The target was 6-carboxy-5,6,7,8-tetrahydropterin synthase from Bacteroidota, possibly just one domain of it. The site consisted mostly of loops, with some helix and a little strand, and the binder was an antibody Fv. Every change in binding, like every structure, came from computation rather than measurement.

Target sequence: MKIYSDFMISITKEFSFETAHRISNHPASCKHIHGHSYRLFVTVSADEIQENDMIIDFKELKQIINEKVIKTFDHALVLKRNDENTKLAQNIDSNIFWMEFEPTVERLLDYIRKQIQNSLAEPVFLKKLKLYETATSFGEWEK

Starting design: VH: QVQLQESGPGLVKPSETLSLTCTVSGFSVSNGNWHWVRQAPGKGLEWLGVISALGTTKYNTPFTSRLTISVDTSKNQFSLKLSSVTAADTAVYYCARSEDMAFVHWGQGTLVTVSS VL: EIVLTQSPDFQSVTPKEKVTITCRASQSVRNRLHWYQQKPDQSPKLLIKHVSELESGIPSRFSGSGSGTDFTLTINSLEAEDAATYYCQQARTYPRTFGQGTKLEIK

Predicted structure:
């Protein structure tokens, strides 16, 4: 049987996580530890609708994102690995995730992209990510 | 940095099962999409199948009844079993990792000969 | 299953010349077309993914073009080290399929 399609369909699922961070060299308020209610929109696609009539089961997508993204960031403090932050963290009893870059929306988005891309089963691919840091401010990766 | 290495017997008798293992270093088999591809002597490349990080498999049509691909996360390996082999199954067998559906990393290949 | 037909099967070429290899798909593969180089006794190596995206570490003399069913790999100034067999591969549908290969030799 030959399966043929001239169009592509994508599907999107929203996730949220509560993450604290700081931008250690920021000249203003972002230098202090603060939190955001992040909203992450994950868009995936495939060249063909699969034989089960889906791009991917939303439950499977949920499992991947929960394992690769939510578990890392939800209720976590995210810090760039440097001497200042290491000293700051000595007396913090919290779930700390260390990054090699300041945990800006751009760097969080890039990290999240890599985690998701490595975890998607062929033939499904990551098409777009949108990460809201506030209700009105977001980073976006596409393609 | 990511390296793949095939291992297994180089000689298999007709009607028996060809069994190969791919050992992965520099990357977790719990992520990614892992393939087997073969190449008969002097011939082109033939895709055999894939296993995903979630254990989902797809096999090339002629092999659906004979091929099993599996993952061993404790050893960071994935493997191939091809049953009821004949001389037509003599080939160099490659393991590969795909990224964006392209084969970005390949093992060095291992020759398996099917002969009495 | 999508059949990929390469042309030519074999070509003897002089260093510094431009070489063109074609790959024709039996049906559209959109941009899911990749090129690999395989030198004697070596594993295939990814050169170009998605028609025209040059893989990291691959010399800029390699380029790819095309869409849908007709694709081309170009080597703009052949080097002796480019003697190899070249394969196209489609990734739009399962099973994944390869072209039959194009062998390049140095005159």
């Amino acid at each position: 049987m030959k399966i043929y399609s001239d169009f592509m369909i994508s599907i999107t699922k929203e996730f949220s996580f509560e993450t604290a961070h700081r931008i250690s060299n920021h000249p203003a308020s972002c230098k202090h530890i603060h939190g955001h209610s992040y909203r992450l929109f994950v868009t995936v696609s495939a060249d063909e609708i699969q034989e089960n009539d889906m791009i991917i089961d939303f439950k499977e997508l949920k499992q991947i994102i929960n394992e690769k993204v939510i578990k890392t960031f939800d209720h976590a403090l995210v810090l760039k690995r440097n001497d200042e932050n290491t000293k700051l963290a000595q007396n913090i009893d919290s779930n700390i995730f260390w990054m090699e870059f300041e945990p800006t929306v751009e760097r969080l988005l890039d990290y999240i992209r890599k985690q998701i891309q490595n975890s998607l089963a062929e033939p499904v691919f990551l098409k777009k990510l949108k990460l809201y840091e506030t209700a009105t401010s977001f980073g976006e990766w596409e393609k | 940095q990511v390296q793949l290495q095939e291992s297994g017997p180089g000689l298999v008798k007709p009607s028996e099962t060809l069994s190969l293992t791919c050992t992965v270093s520099g990357f977790s088999v719990s992520n990614g999409n892992w393939h087997w591809v073969r190449q008969a002597p002097g011939k082109g490349l033939e895709w055999l199948g894939v296993i995903s990080a979630l254990g989902t498999t797809k096999y090339n049509t002629p092999f659906t009844s004979r091929l099993t691909i599996s993952v061993d996360t404790s050893k960071n390996q994935f493997s191939l079993k091809l049953s009821s082999v004949t001389a037509a199954d003599t080939a160099v067998y490659y393991c590969a990792r795909s990224e964006d559906m392209a084969f970005v990393h390949w093992g060095q290949g291992t020759l398996v000969t099917v002969s009495s | 299953e999508i059949v990929l037909t390469q042309s030519p099967d074999f070509q003897s070429v002089t260093p510094k010349e431009k070489v063109t290899i074609t790959c024709r798909a039996s049906q559209s593969v959109r941009n899911r077309l990749h090129w690999y180089q395989q030198k004697p006794d070596q594993s295939p190596k990814l050169l170009i993914k998605h028609v025209s995206e040059l893989e990291s570490g691959i010399p800029s003399r390699f380029s790819g073009s095309g869409s849908g069913t007709d694709f081309t790999l170009t080597i703009n100034s052949l080097e002796a080290e480019d003697a190899a067999t070249y394969y196209c591969q489609q990734a739009r549908t399962y099973p994944r399929t390869f072209g039959q290969g194009t062998k390049l030799e140095i005159k």

Numbering runs sequentially along each chain, and binder residues are marked VH or VL.

Round 1 combined VH S98→H + VL R92→N. The serine had hydrogen-bonded to target E122, while the arginine had touched target D47, bonded to the S5 backbone and formed a salt bridge with E48. With both substitutions in place, the binder was predicted to fall far below the starting design. No reliable pose emerged, and neither change could be blamed individually.

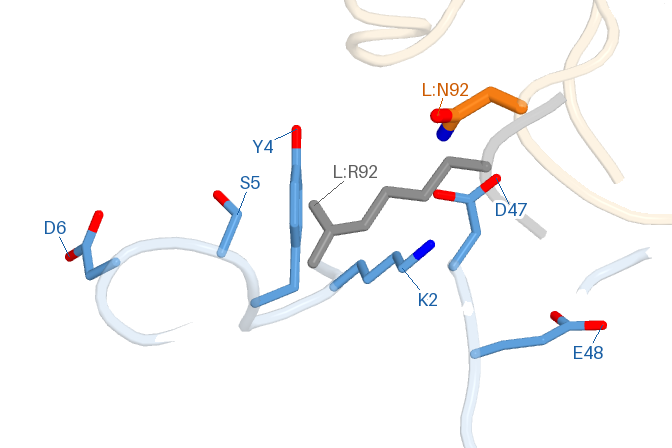
VL R92→N near target S5, D47 and E48, with the old side chain gray, the new one orange and target residues blue. Each close-up shows one of several predicted models, with close polar atoms joined by dashes; a bond that most other predictions lack is treated as absent in the text.

Round 2 tried VH S52→Y + VH M101→Q + VL A91→S. The serine had rested against target A121 and the methionine against E122, P123 and F125, while the alanine had grazed D47. The computed verdict was a badly impaired binder. Without a dependable model of the complex, the cause remained open.

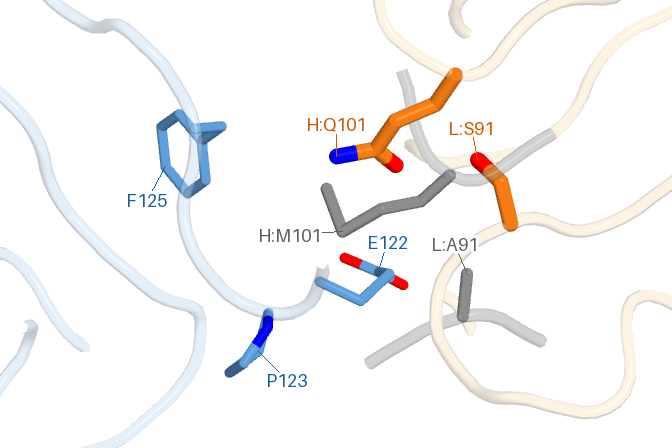
VH M101→Q + VL A91→S with target E122, P123 and F125.

Round 3 made VH N33→D. This asparagine had hydrogen-bonded to the target backbone at L120 and E122 and leaned on A121 and E122. Far weaker binding was computed, with no trustworthy pose. Aspartate has nearly the same shape, but its side chain cannot donate a hydrogen bond, and its charge probably repelled target E122.

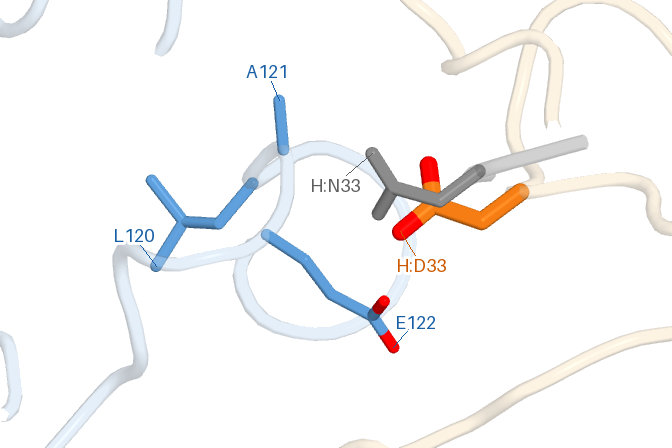
VH N33→D beside target L120, A121 and E122.

Round 4 introduced VL R32→Y, replacing an arginine that had lain against target D47 and F125 and formed a salt bridge with D47. Modelled with the target, the variant seemed a much weaker binder. It could not be placed with confidence, perhaps because a neutral ring could not replace the charge pairing.

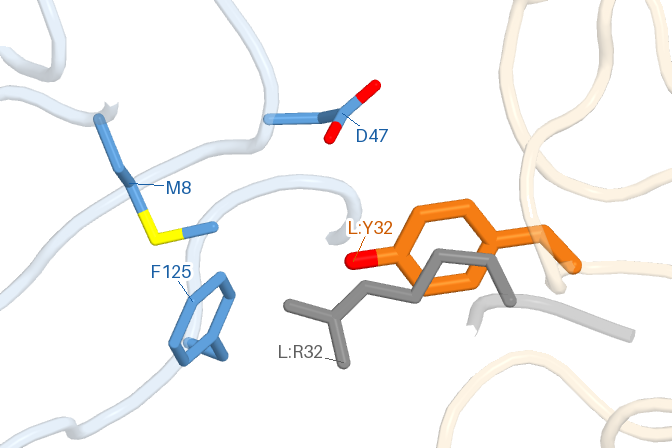
VL R32→Y near target M8, D47 and F125.

Round 5 tested VH S98→L, changing the serine that had bonded to target E122. Relative to the best design so far, still the starting one, this made a far poorer predicted binder. No convincing pose was found. Leucine, like the earlier histidine, is larger than serine and lacks its hydroxyl, suggesting a need for a small hydrogen-bond donor.

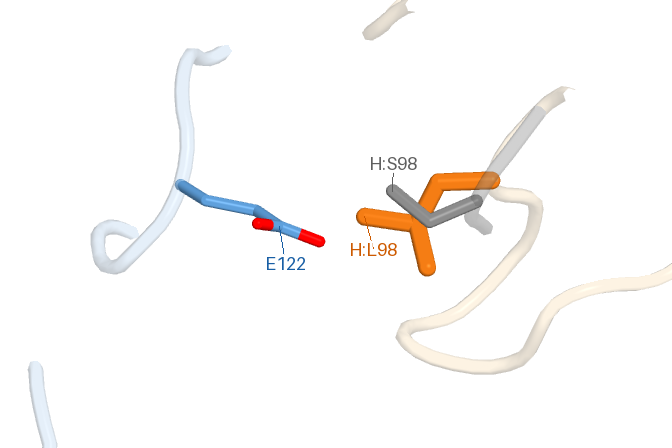
VH S98→L beside target E122.

Round 6 combined VH L54→M + VH T56→K + VL T93→W. The leucine had touched target E60 and I64, the VH threonine had lacked a lasting contact, and the VL threonine had brushed target E48. With these in place, the binder was predicted to outperform the starting design, and all three were carried forward. VH M54 lay against target Q63 and I64, VH K56 formed a salt bridge with target E60, and VL W93 covered target E48. Added charge pairing and broader packing may both have helped, although their effects were not separated.

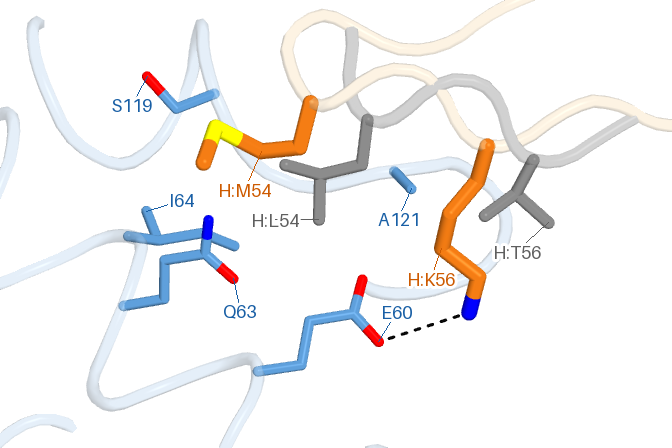
VH L54→M + VH T56→K with target E60, Q63, I64 and A121.

Round 7 made VH D100→Y, in CDR-H3, where the aspartate had formed a salt bridge with target K143. The predicted verdict was an improved binder, and the substitution was kept. The tyrosine nestled against target Q117, F125 and K143 and hydrogen-bonded to the L126 backbone. That packing apparently outweighed the lost salt bridge, an interaction that often contributes little when water competes for the charges.

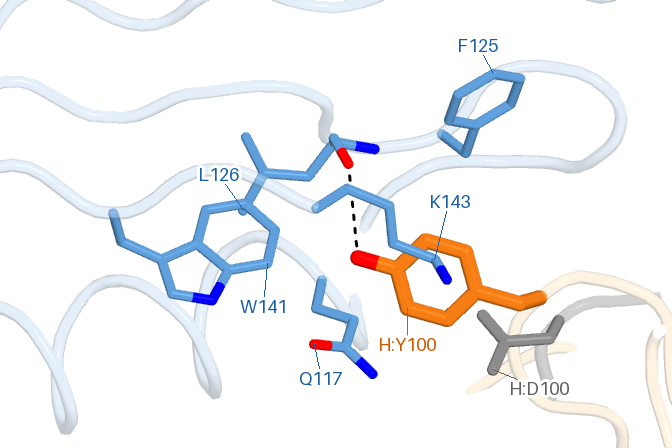
VH D100→Y among target Q117, F125, L126 and K143.

Round 8 tried VL R92→Y. The arginine had touched target D47 and paired with the charge of E48. Weaker binding was computed. The tyrosine contacted both residues and hydrogen-bonded to E48, but VL R30, R32 and W93 each lost contacts. This acidic loop probably preferred a positive charge to a neutral donor.

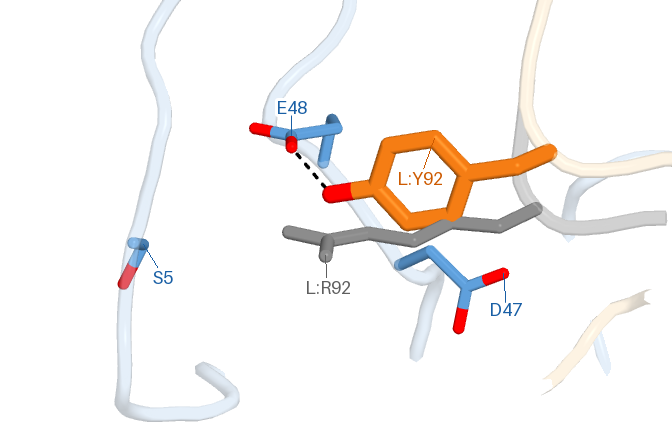
VL R92→Y near target S5, D47 and E48.

Round 9 introduced VH N33→Q, lengthening the side chain that had touched target E122 and bonded to the backbone of L120 and E122. The modelled variant appeared to be a far weaker binder. Glutamine kept the bond to target L120 and touched A121 but lost E122, and VH Y100 lost its backbone bond. Together with the aspartate result, this suggested that both the amide and its reach mattered.

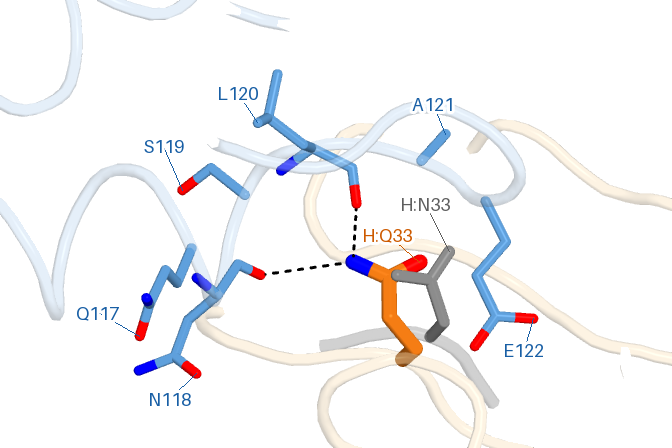
VH N33→Q beside target L120, A121 and E122.

Round 10 made the reversions VH K56→T + VH Y100→D + VL W93→T. On the target, the lysine had engaged E60 and A121, the tyrosine Q117, F125, L126 and K143, and the tryptophan E48. Relative to the best design so far, the result was a much poorer predicted binder. The aspartate regained its salt bridge with target K143, but the threonines hardly reached the target. This supported the joint value of the longer side chains.

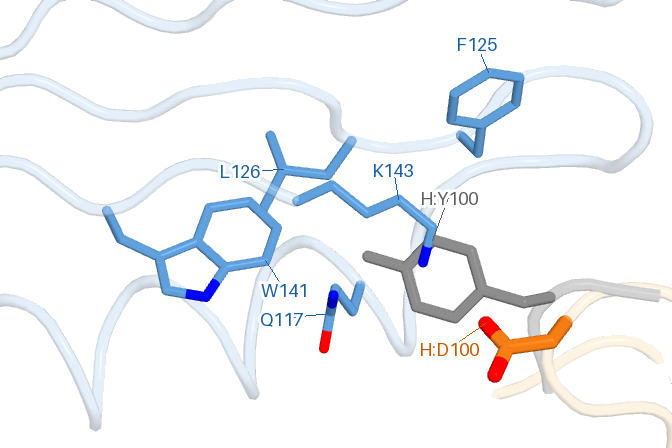
VH Y100→D with target Q117, F125, L126 and K143.

Round 11 paired VH G32→T + VL R30→W. The glycine had bonded backbone to backbone with target N118. The arginine had touched target M8, bonded to the S5 and D47 backbones and formed a salt bridge with D47. With this pair in place, the binder was predicted to underperform the best design so far. Threonine preserved the backbone bond, whereas tryptophan merely rested on target M8 and D47. Losing the arginine's polar contacts was a plausible cause, though it was not isolated.

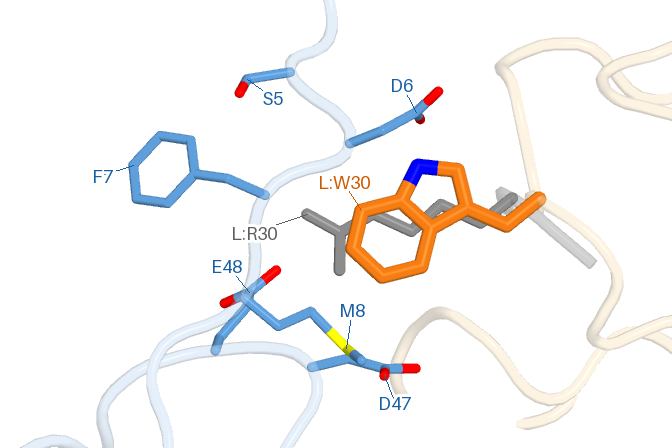
VL R30→W near target S5, M8 and D47.

Round 12 combined VH N33→Q + VH S98→G + VL Y94→R. The asparagine had held the target backbone at L120 and E122, the serine had bonded to E122, and the tyrosine had lain against P123. The computed verdict was a severely impaired binder. Glutamine held only target L120, glycine made no stable contact, and arginine bonded to target Q50. The glutamine had already been costly alone, so the share of the other two was unclear.

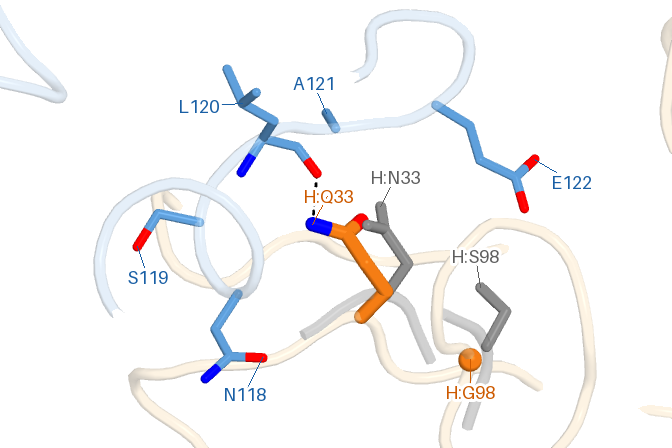
VH N33→Q + VH S98→G with target L120, A121 and E122.

Round 13 tested VH K56→R. The lysine had formed a salt bridge with target E60 and touched A121. Essentially unaltered binding was computed, and lysine stayed. Arginine reproduced those contacts, suggesting that either long, positive side chain served.

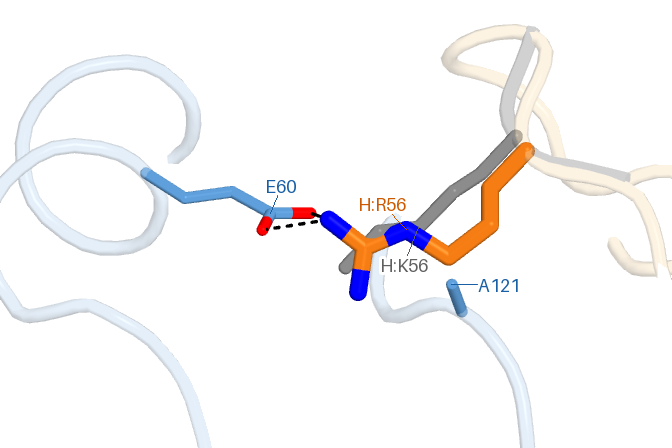
VH K56→R beside target E60 and A121.

Round 14 tried VH S52→Y + VH M101→Q + VL W93→N. On the target, the serine had contacted A121, the methionine E122 and F125, and the tryptophan E48. In modelling, this variant seemed a far weaker binder, and its pose was uncertain. The two VH substitutions had also featured in round 2, which cast suspicion on crowding by tyrosine or the loss of methionine's nonpolar packing, without distinguishing them.

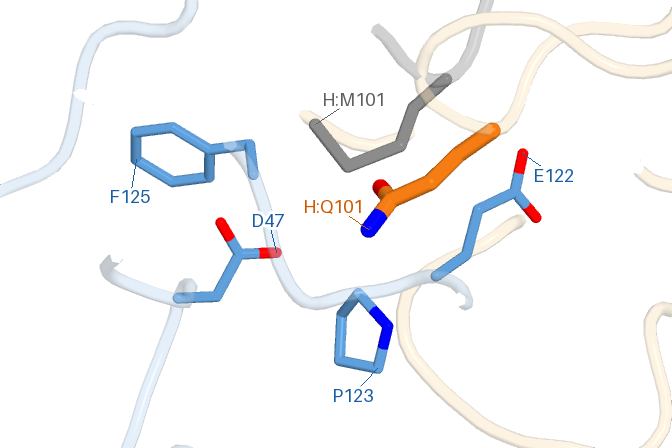
VH M101→Q near target E122, P123 and F125.

Round 15 paired VH F27→L + VH F103→E. The first phenylalanine had skimmed target N118, and the second had made no consistent contact. Relative to the best design so far, these made a better predicted binder, and both were kept. The leucine had no regular partner, and the glutamate sat near the like charge of target E122, normally an unfavorable arrangement, so their own contacts did not explain the gain. The effect may have been indirect, since VH S30, N31 and H35 gained hydrogen bonds to target K68, N118 and E122 respectively, although other contacts were lost.

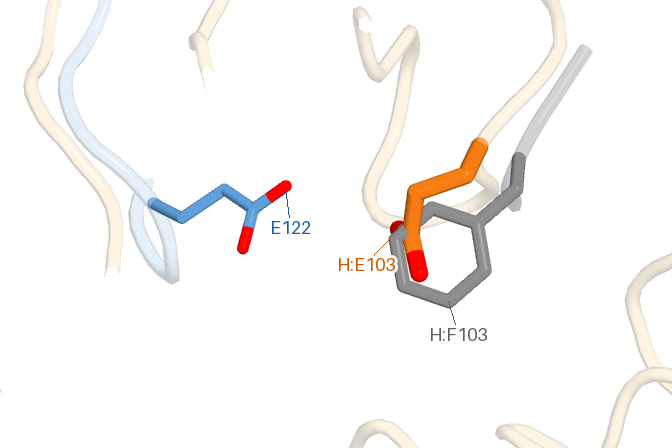
VH F103→E near target E122.

Round 16 combined VH G32→E + VH N33→V + VL Y94→W. The glycine had bonded to the target backbone at N118, and the asparagine at L120 and E122. The tyrosine had bonded to target E122 and touched P123. With these in place, the binder was predicted to trail the best design so far by a wide margin. Glutamate and valine both contacted target N118, while tryptophan found no steady partner. A loosened grip on the loop around target E122 was the likely reason.

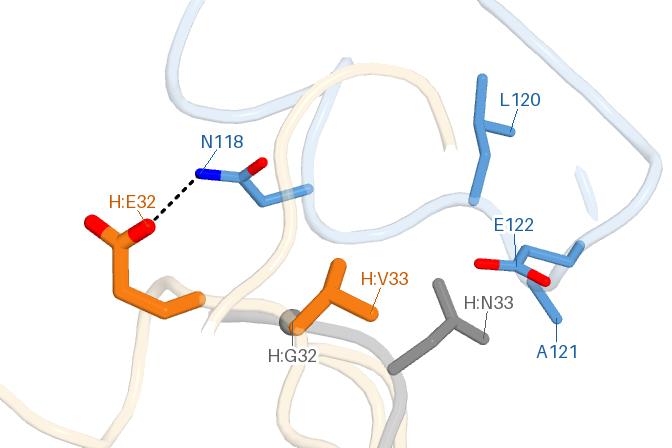
VH N33→V + VH G32→E with target N118, L120, A121 and E122.

The best design overall came from round 15 and was predicted to bind far better than the start. It carried VH F27→L + VH L54→M + VH T56→K + VH D100→Y + VH F103→E + VL T93→W.

Final design: VH: QVQLQESGPGLVKPSETLSLTCTVSGLSVSNGNWHWVRQAPGKGLEWLGVISAMGKTKYNTPFTSRLTISVDTSKNQFSLKLSSVTAADTAVYYCARSEYMAEVHWGQGTLVTVSS VL: EIVLTQSPDFQSVTPKEKVTITCRASQSVRNRLHWYQQKPDQSPKLLIKHVSELESGIPSRFSGSGSGTDFTLTINSLEAEDAATYYCQQARWYPRTFGQGTKLEIK

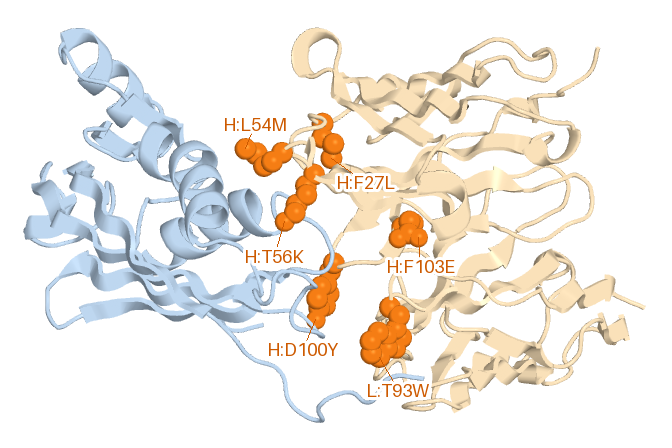
The whole final complex, with the target pale blue, the binder pale orange and side chains that differ from the start as orange spheres.

The predictions favored a close polar fit to the target loop from N118 to P123. That meant asparagine at VH 33 for the backbone and a small hydroxyl at VH 98 for target E122, which VH H35, VL Y94 and VL R96 also engaged. They favored positive side chains facing the target's other acids, with arginine at VL 32, VL 92 and probably VL 30 for D47 and E48, and lysine or arginine at VH 56 for E60. At VH 100 they preferred an aromatic ring against target F125 and K143 to a salt bridge. The retained substitutions at VH 27, 54, 56 and 103 and VL 93 showed their benefit only in groups.

The predictions argued against changing the length or charge of VH N33, enlarging VH S98, trading those VL arginines for aromatic rings, and combining a bulky VH 52 with a polar VH 101.